Engineer: The target is an antibiotic biosynthesis monooxygenase from Actinomycetes: MHDGSVAIIITQRLNGHDLTGYERMNRRMVELVERQPGYLGRTSGVRADGSELVVIYFADEESLLAWKNLPEHLVAQRLGQERWYAEYEVRIAHVARSYAFTSPDGERSSRKEGSHG

The starting binder is an antibody Fv: VH: DVQLQESGPSLVKPSQTLSLTCSVTGDSLTSDYWSWIRKFPGNRLEYMGYVNSDGYTGYNPSLKSRISITRDTSKNQYYLDLNSVTTEDTATYYCANMLSEYWGQGTLVTVSA VL: DIVLTQSPATLSVTPGNSVSLSCRASQSVDEILHWYQQKSHESPRLLIKYADERVSGIPSRFSGSGSGTDFTLSINSVETEDFGMYFCQQLDSSPLTFGGGTKLEIK

Predicted complex (target, then binder):
Amino acid sequence: MHDGSVAIIITQRLNGHDLTGYERMNRRMVELVERQPGYLGRTSGVRADGSELVVIYFADEESLLAWKNLPEHLVAQRLGQERWYAEYEVRIAHVARSYAFTSPDGERSSRKEGSHG
Amino acid sequence: DVQLQESGPSLVKPSQTLSLTCSVTGDSLTSDYWSWIRKFPGNRLEYMGYVNSDGYTGYNPSLKSRISITRDTSKNQYYLDLNSVTTEDTATYYCANMLSEYWGQGTLVTVSA
Amino acid sequence: DIVLTQSPATLSVTPGNSVSLSCRASQSVDEILHWYQQKSHESPRLLIKYADERVSGIPSRFSGSGSGTDFTLSINSVETEDFGMYFCQQLDSSPLTFGGGTKLEIK
Repeated sequence: MHDGSVAIIITQRLNGHDLTGYERMNRRMVELVERQPGYLGRTSGVRADGSELVVIYFADEESLLAWKNLPEHLVAQRLGQERWYAEYEVRIAHVARSYAFTSPDGERSSRKEGSHG
Repeated sequence: DVQLQESGPSLVKPSQTLSLTCSVTGDSLTSDYWSWIRKFPGNRLEYMGYVNSDGYTGYNPSLKSRISITRDTSKNQYYLDLNSVTTEDTATYYCANMLSEYWGQGTLVTVSA
Repeated sequence: DIVLTQSPATLSVTPGNSVSLSCRASQSVDEILHWYQQKSHESPRLLIKYADERVSGIPSRFSGSGSGTDFTLSINSVETEDFGMYFCQQLDSSPLTFGGGTKLEIK
């Protein structure tokens, strides 16, 4: 949410080897990044060709650099290069603006009970 | 073939700063993160910290107030400064890459009055 | 800090016999554990990375196993050149830490 945040944008393709090991490390890294100071959120998706797009948001570049340089993360990246990735690309972007829409139907199931309506 | 070589004084007086140099050959400092590790009498190893080519550092919290690791990419060297040493800092000091795959030969530094 | 406990502290063996060295972590480090050999007056030498991946040039009599908290370095048919100190190191969590070592000596 807000001007000045930064995003790591990753496109990656696995080579098909040791997928169980990859999933275990990926879960570990997601848990770790969520605890990093300045972490704002993460979203990911698998594209039609099987590659993955991952975006991770940080409050500022200092927070992003702390995550980038964390030894635990560097080990995971080295293992990925050695065992799991066929290719990947990383881009760093600044979020200039953001805005969102939520459909009325998207809020229906969260209506409060009781006399709230 | 990556090679690392420590250099510096072998004797340092208490309260002084221990300063060491690691010279890296066979690879550029830009290719990895570079670390200092020390081995105390009695075979206890301690990972002291690391630096990357942009100057970003991470230090063992036990040393955070006393340690500084810097680099000079033009010389392909990185450095350890450990302030306010005591006899408990007597150890063999090694340079190594961050994941400890390549090690220098080590240099014994004795802290003695 | 993650504590790595190596046992036994000293292991005496007759050359030709096989041994196993233990490293136990105080919490899970997944498979992110390295094994090193250090002979007298030498620097440490990486033997096994990521628990079970032997480094190129390391004799096949060395093997590693384990994940989580319990790890083993096995040496089949110990040779006289294998005597010395063995250390494990976890690289899963900062600060990176080493075990206290096992001394492998001739019986």

How does it sit?

Analyst: Every structure and outcome here is computed from modeled complexes, not measured. H: and L: mark the binder's heavy and light chains, each numbered sequentially, and target residues have no prefix.

The Fv covers a mostly helical surface. H:Y33, H:Y50 and H:N52 hydrogen-bond to N69, while H:Y56 lies against L65, A66 and N69. H:M98 rests on P71 and L74, H:L99 on R78, L:I32 on M25 and V75, and L:Y50 on L79 and R83. L:S94 hydrogen-bonds to E72. Salt bridges join H:D32 and H:E101 to R78, L:K49 to E82, L:E53 to R83, and L:D92 to R28. H:E101 and L:E53 also sit near the like-charged E82.

Engineer: Tighter or looser binding after H:Y33->N, in CDR-H1?

Analyst: Neither, really, by prediction. The tyrosine bonds to N69 and presses against both it and L74, whereas asparagine only grazes L74. H:D54 picks up a salt bridge to K68 and a hydrogen bond to N69, which may compensate. The starting design remains the parent, the best so far.

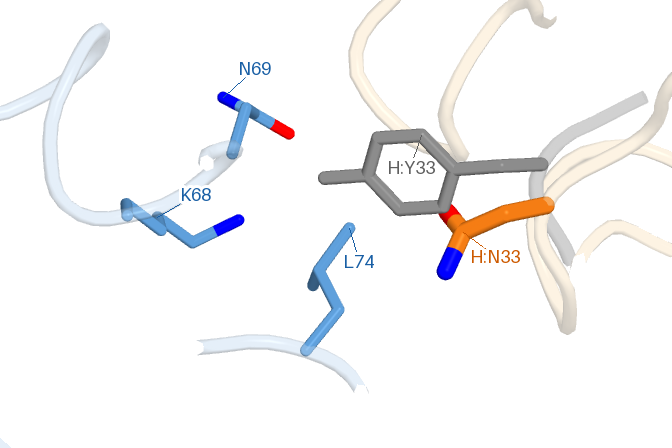
H:Y33->N near K68, N69 and L74, with the old side chain gray, the new one orange and target residues blue. Dashes in these pictures mark polar contacts in a single prediction; a bond that most other predictions lack is treated as absent in the text.

Engineer: With H:Y56->T, L:I32->V and L:D52->T together, is the variant a stronger or weaker binder than the parent?

Analyst: Weaker, as modeled. H:T56 trades the ring's packing for a hydrogen bond to N69, L:V32 keeps V75 but loses M25, and L:T52 gives up a marginal contact with R83. L:D30 gains a salt bridge to R24 as H:D32 loses its own to R78. Reduced nonpolar contact could be the cause, but no mutation can be singled out.

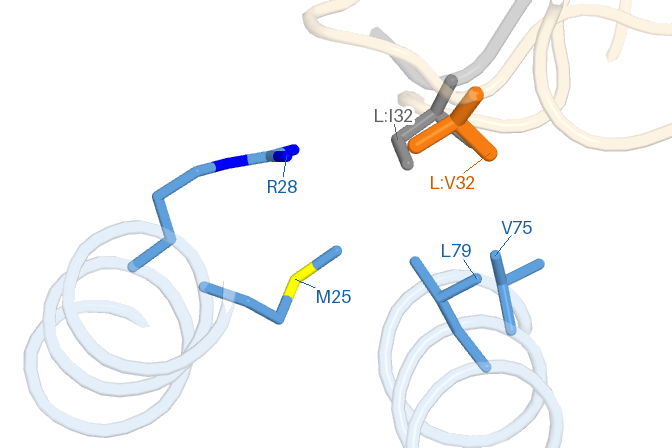
L:I32->V with M25, R28, V75 and L79.

Engineer: Is the L:I32->Y variant predicted to bind more strongly?

Analyst: No, it appears comparable. This CDR-L1 ring keeps M25 and reaches R28 and L79 but leaves V75, apparently an even exchange. The parent stays.

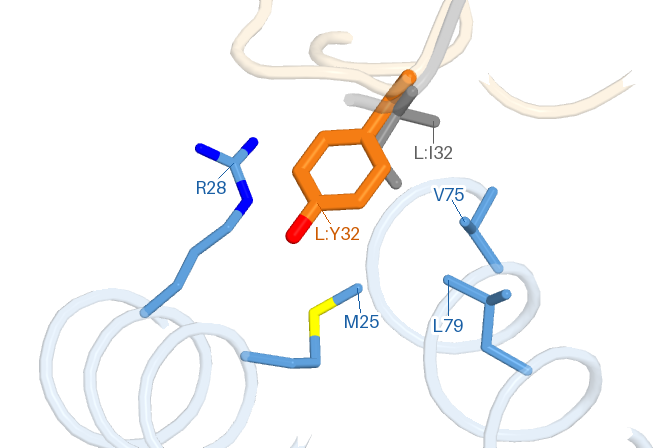
L:I32->Y with M25, R28, V75 and L79.

Engineer: Is H:Y33->W likely to gain or lose affinity?

Analyst: Likely neither; predicted affinity holds. Tryptophan spreads over N69, L70, P71 and L74 without tyrosine's hydrogen bond, and H:L99 reaches L74. However, H:Y56 leaves A66, and H:E101 loses its salt bridge to R78. The extra bulk brings no net benefit and is not kept.

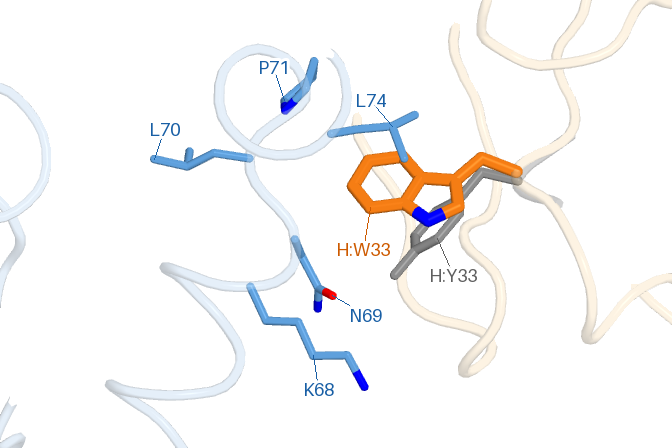
H:Y33->W with K68, N69, L70, P71 and L74.

Engineer: Is this binder improved by H:E101->H, in CDR-H3?

Analyst: It appears not; predicted binding worsens sharply. Glutamate pairs with R78, while the histidine variant has no reliable placement on the target. Losing the negative charge may matter, but that bridge also disappears with H:Y33->W at no net cost, so it is not a full explanation.

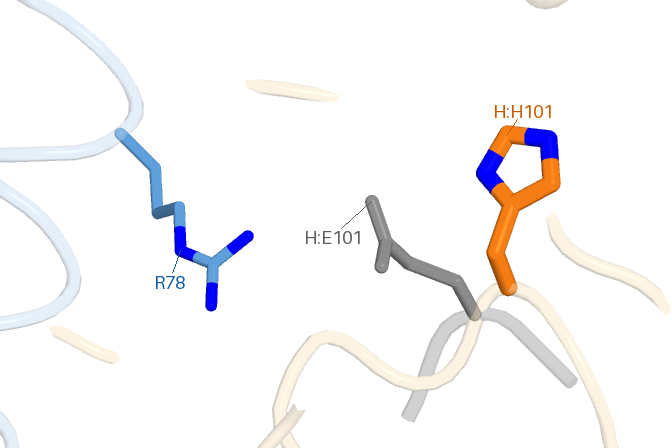
H:E101->H with R78.

Engineer: Tighter or looser after L:K49->V?

Analyst: Much looser, in the prediction. This framework lysine forms a salt bridge with E82, which short, uncharged valine cannot do, and the binding geometry becomes uncertain. Lysine may also offset the charge of the nearby H:E101 and L:E53. It stays.

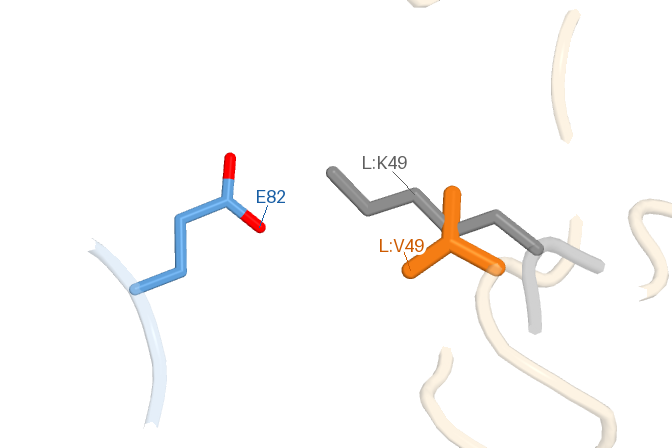
L:K49->V with E82.

Engineer: Do L:K49->R, L:Y50->F and L:L91->Y make a stronger or weaker binder?

Analyst: Far weaker, as computed. In the parent, these positions pair with E82, cover L79 and R83, and brush E72 and V75, respectively. The variant settles into no trustworthy arrangement, so its contacts cannot identify the cause. Keeping a positive charge at L:49 is not enough in this combination.

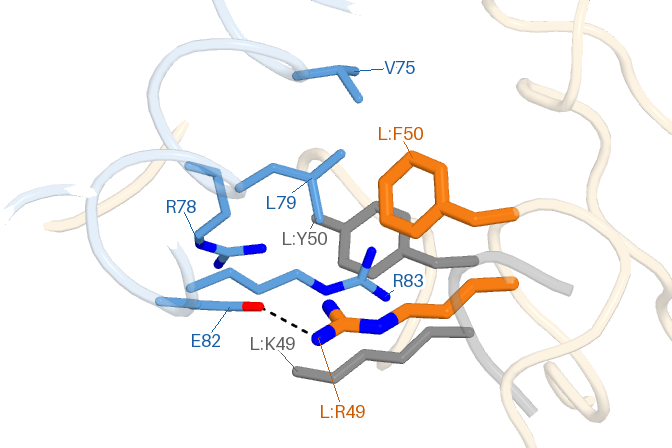
L:Y50->F and L:K49->R with V75, R78, L79, E82 and R83.

Engineer: Is the H:L99->W variant predicted to bind more strongly?

Analyst: No, it appears comparable. Leucine rests on R78, and the larger tryptophan extends to L74 and V75 as well. The bridge from H:D32 to R78 goes, while one from L:D30 to R24 appears. CDR-H3 seems to have room for the ring without profiting from it, so the starting design is still the parent.

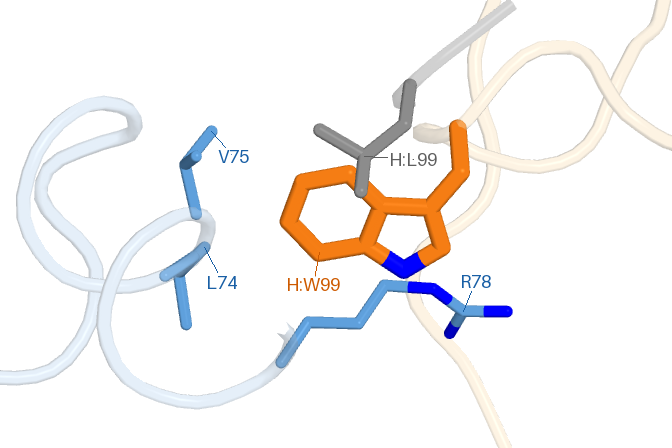
H:L99->W with L74, V75 and R78.

Engineer: Would L:D92->F, in CDR-L3, gain or lose affinity?

Analyst: It is expected to gain affinity. Aspartate's salt bridge with R28 gives way to a ring lying against that arginine, plus a backbone hydrogen bond to it. Arginine's flat charged end and hydrocarbon stem both suit aromatic partners, which may be worth more than an ion pair competing with water. This becomes the parent.

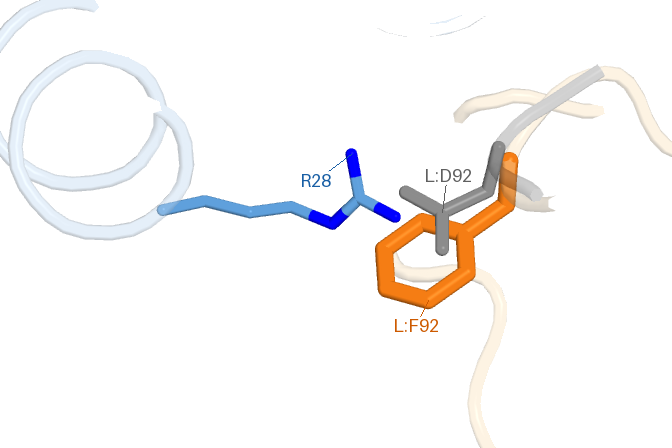
L:D92->F with R28.

Engineer: Is the new parent improved by H:Y56->Q, H:M98->V and H:E101->Q?

Analyst: It appears not; modeled binding worsens. H:Q56 touches L65 and bonds to N69 but loses A66. H:V98 leaves P71 and hardly reaches L74, and neutral H:Q101 has no lasting target contact. New contacts from H:N52 to N69, H:D54 to K68 and H:L99 to L74 apparently fall short of replacing the lost packing and salt bridge. The mutations' individual shares are unknown.

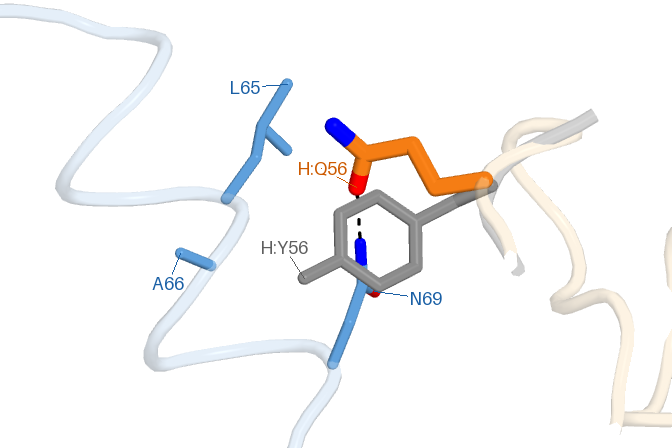
H:Y56->Q with L65, A66 and N69.

Engineer: Tighter or looser after L:D30->S?

Analyst: Neither, according to the prediction. This CDR-L1 aspartate only skims R24 and R28 in the parent, and serine makes no consistent contact, so there is probably little to lose. The parent is unchanged.

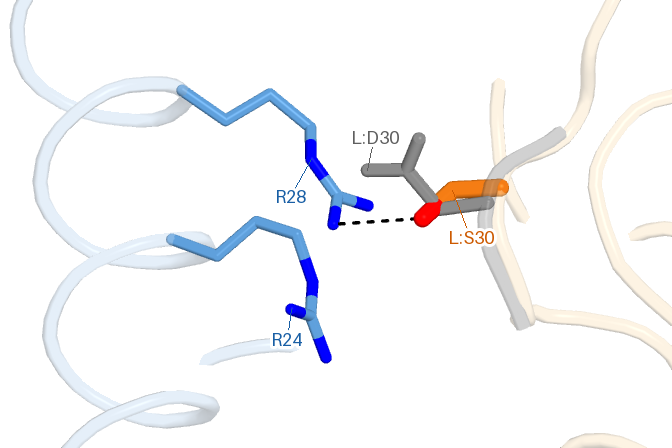
L:D30->S with R24 and R28.

Engineer: Is the L:S93->M variant stronger or weaker?

Analyst: Neither; it is predicted to be about on par. Serine and methionine both just brush R28 and E72. The longer CDR-L3 side chain seems to find no surface to settle against, and serine stays.

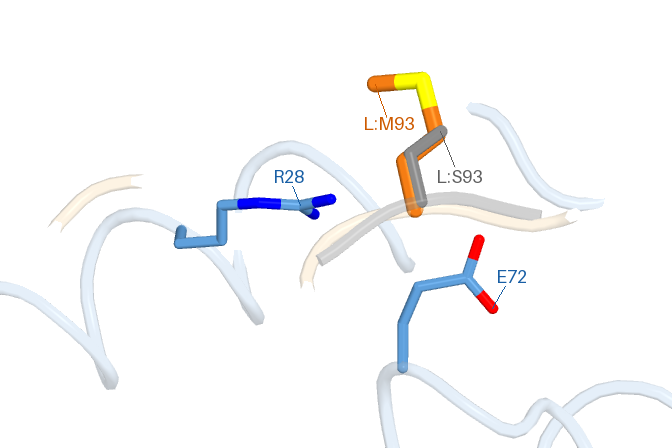
L:S93->M with R28 and E72.

Engineer: Is a variant with H:N52->A, H:M98->F and L:L96->F predicted to bind more strongly?

Analyst: Yes, it appears to. H:A52 gives up the hydrogen bond to N69. H:F98 covers P71 and L74 as methionine does, while L:F96 turns a glancing contact with P71 into packing against P71 and V75. L:S94 also reaches P71, and H:D54 pairs with K68, though H:Y33 no longer lies against N69, nor L:I32 against V75. Flat rings plausibly suit the nonpolar patch around the proline, but the credit belongs to the set. All three carry forward.

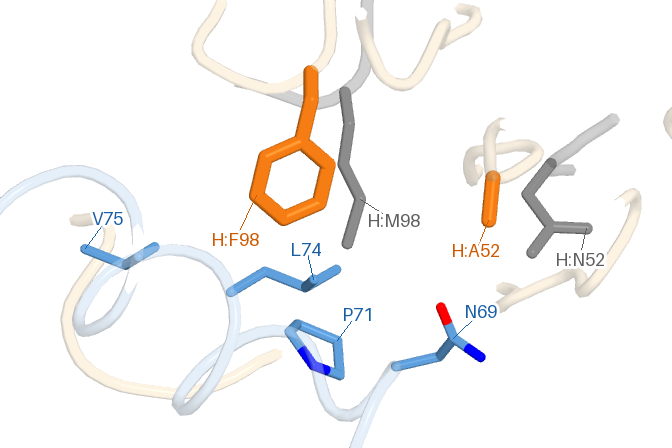
H:M98->F and H:N52->A with N69, P71, L74 and V75.

Engineer: Is H:D54->Y, in CDR-H2, likely to gain or lose affinity?

Analyst: Likely neither; modeled affinity holds. The salt bridge to K68 is exchanged for packing against L65. H:F98 adds V75, and H:Y33 loses its hydrogen bond to N69. These changes seem to balance, and aspartate remains.

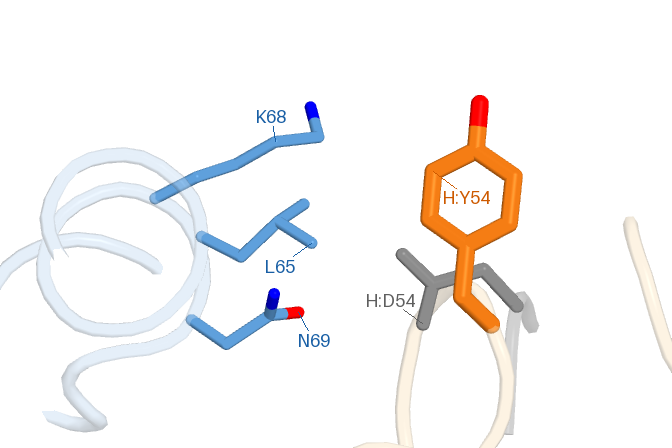
H:D54->Y with L65, K68 and N69.

Engineer: Is this binder improved by L:F92->G?

Analyst: It appears not; predicted binding worsens. Glycine retains the backbone hydrogen bond to R28 but has no side chain to lay against it, and a bridge from L:D30 to R24 is also lost. This suggests the phenylalanine ring itself contributes, beyond simply replacing an acid. It stays.

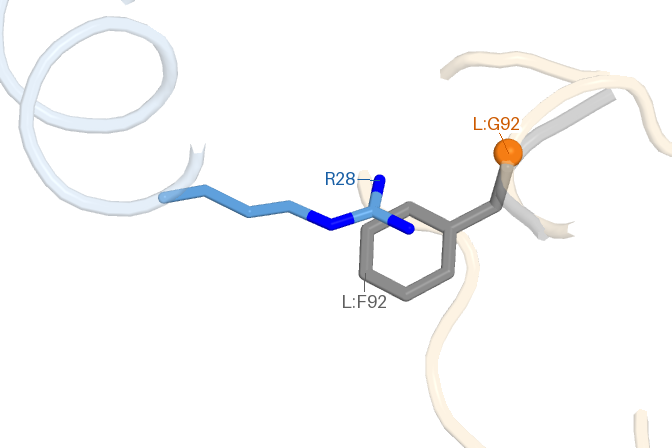
L:F92->G with R28.

Engineer: Tighter or looser after H:Y33->N on the current parent?

Analyst: Tighter, by prediction. Asparagine drops tyrosine's hydrogen bond to N69 but keeps the packing on L74. H:D54 now bonds to N69, H:Y56 gains L65, and L:E53 is no longer close to E82. The same mutation is neutral in the starting design. Here the tyrosine has already lost its packing on N69, so shrinking it may cost less while letting neighbors settle. This becomes the parent.

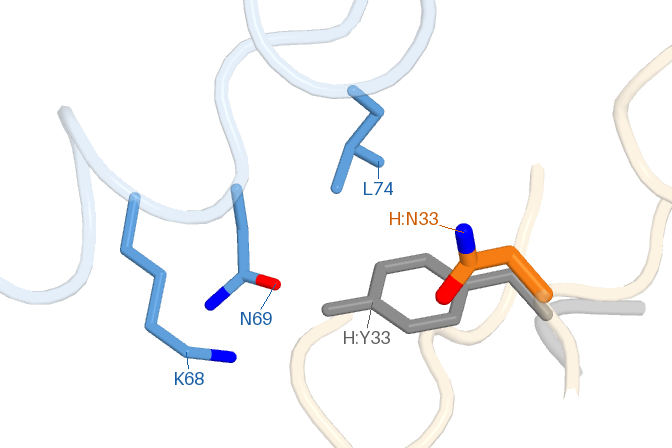
H:Y33->N with K68, N69 and L74.

Engineer: Which design comes out best overall?

Analyst: That one, carrying H:Y33->N, H:N52->A, H:M98->F, L:D92->F and L:L96->F. It is predicted to bind far better than the start, with a confidently modeled interface: VH: DVQLQESGPSLVKPSQTLSLTCSVTGDSLTSDNWSWIRKFPGNRLEYMGYVASDGYTGYNPSLKSRISITRDTSKNQYYLDLNSVTTEDTATYYCANFLSEYWGQGTLVTVSA VL: DIVLTQSPATLSVTPGNSVSLSCRASQSVDEILHWYQQKSHESPRLLIKYADERVSGIPSRFSGSGSGTDFTLSINSVETEDFGMYFCQQLFSSPFTFGGGTKLEIK

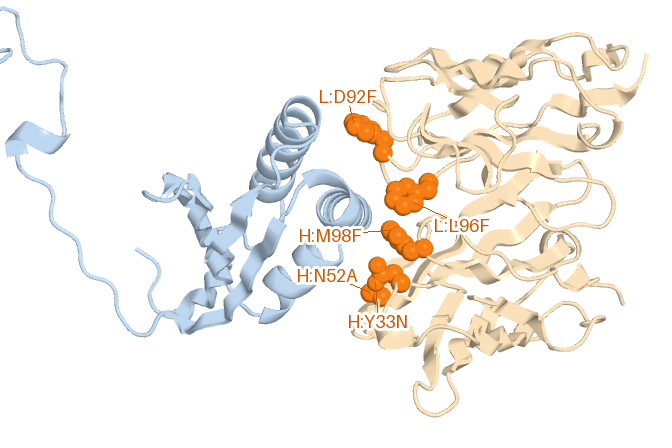
The whole final complex, with the target pale blue, the binder pale orange and side chains that differ from the start as orange spheres.

Engineer: So what does this target want from a binder?

Analyst: The predictions favor aromatic cover for P71, L74 and V75, from H:Y50, H:F98 and L:F96, and a ring at L:92 against R28 in preference to aspartate or glycine. Tyrosines at H:56 and L:50 cover the patches around L65 and L79, although their replacements appear only in combinations.

Among the charges, they favor keeping L:K49 opposite E82 and H:E101 opposite R78. H:D32, H:D54, L:E31 and L:E53 supply further salt bridges, to R78, K68, R24 and R83 respectively, though those of H:D32 and H:D54 can be traded away. Hydrogen bonds from H:Y50 and H:D54 hold N69, and L:S94 holds E72. Asparagine at H:33 is favored only once the other mutations are present.

They argue against valine at L:49, histidine at H:101, and shrinking several packing side chains at once. Extra bulk at H:33, H:99, L:32 or L:93 brings no predicted gain, so a larger side chain needs to offer more than added contact.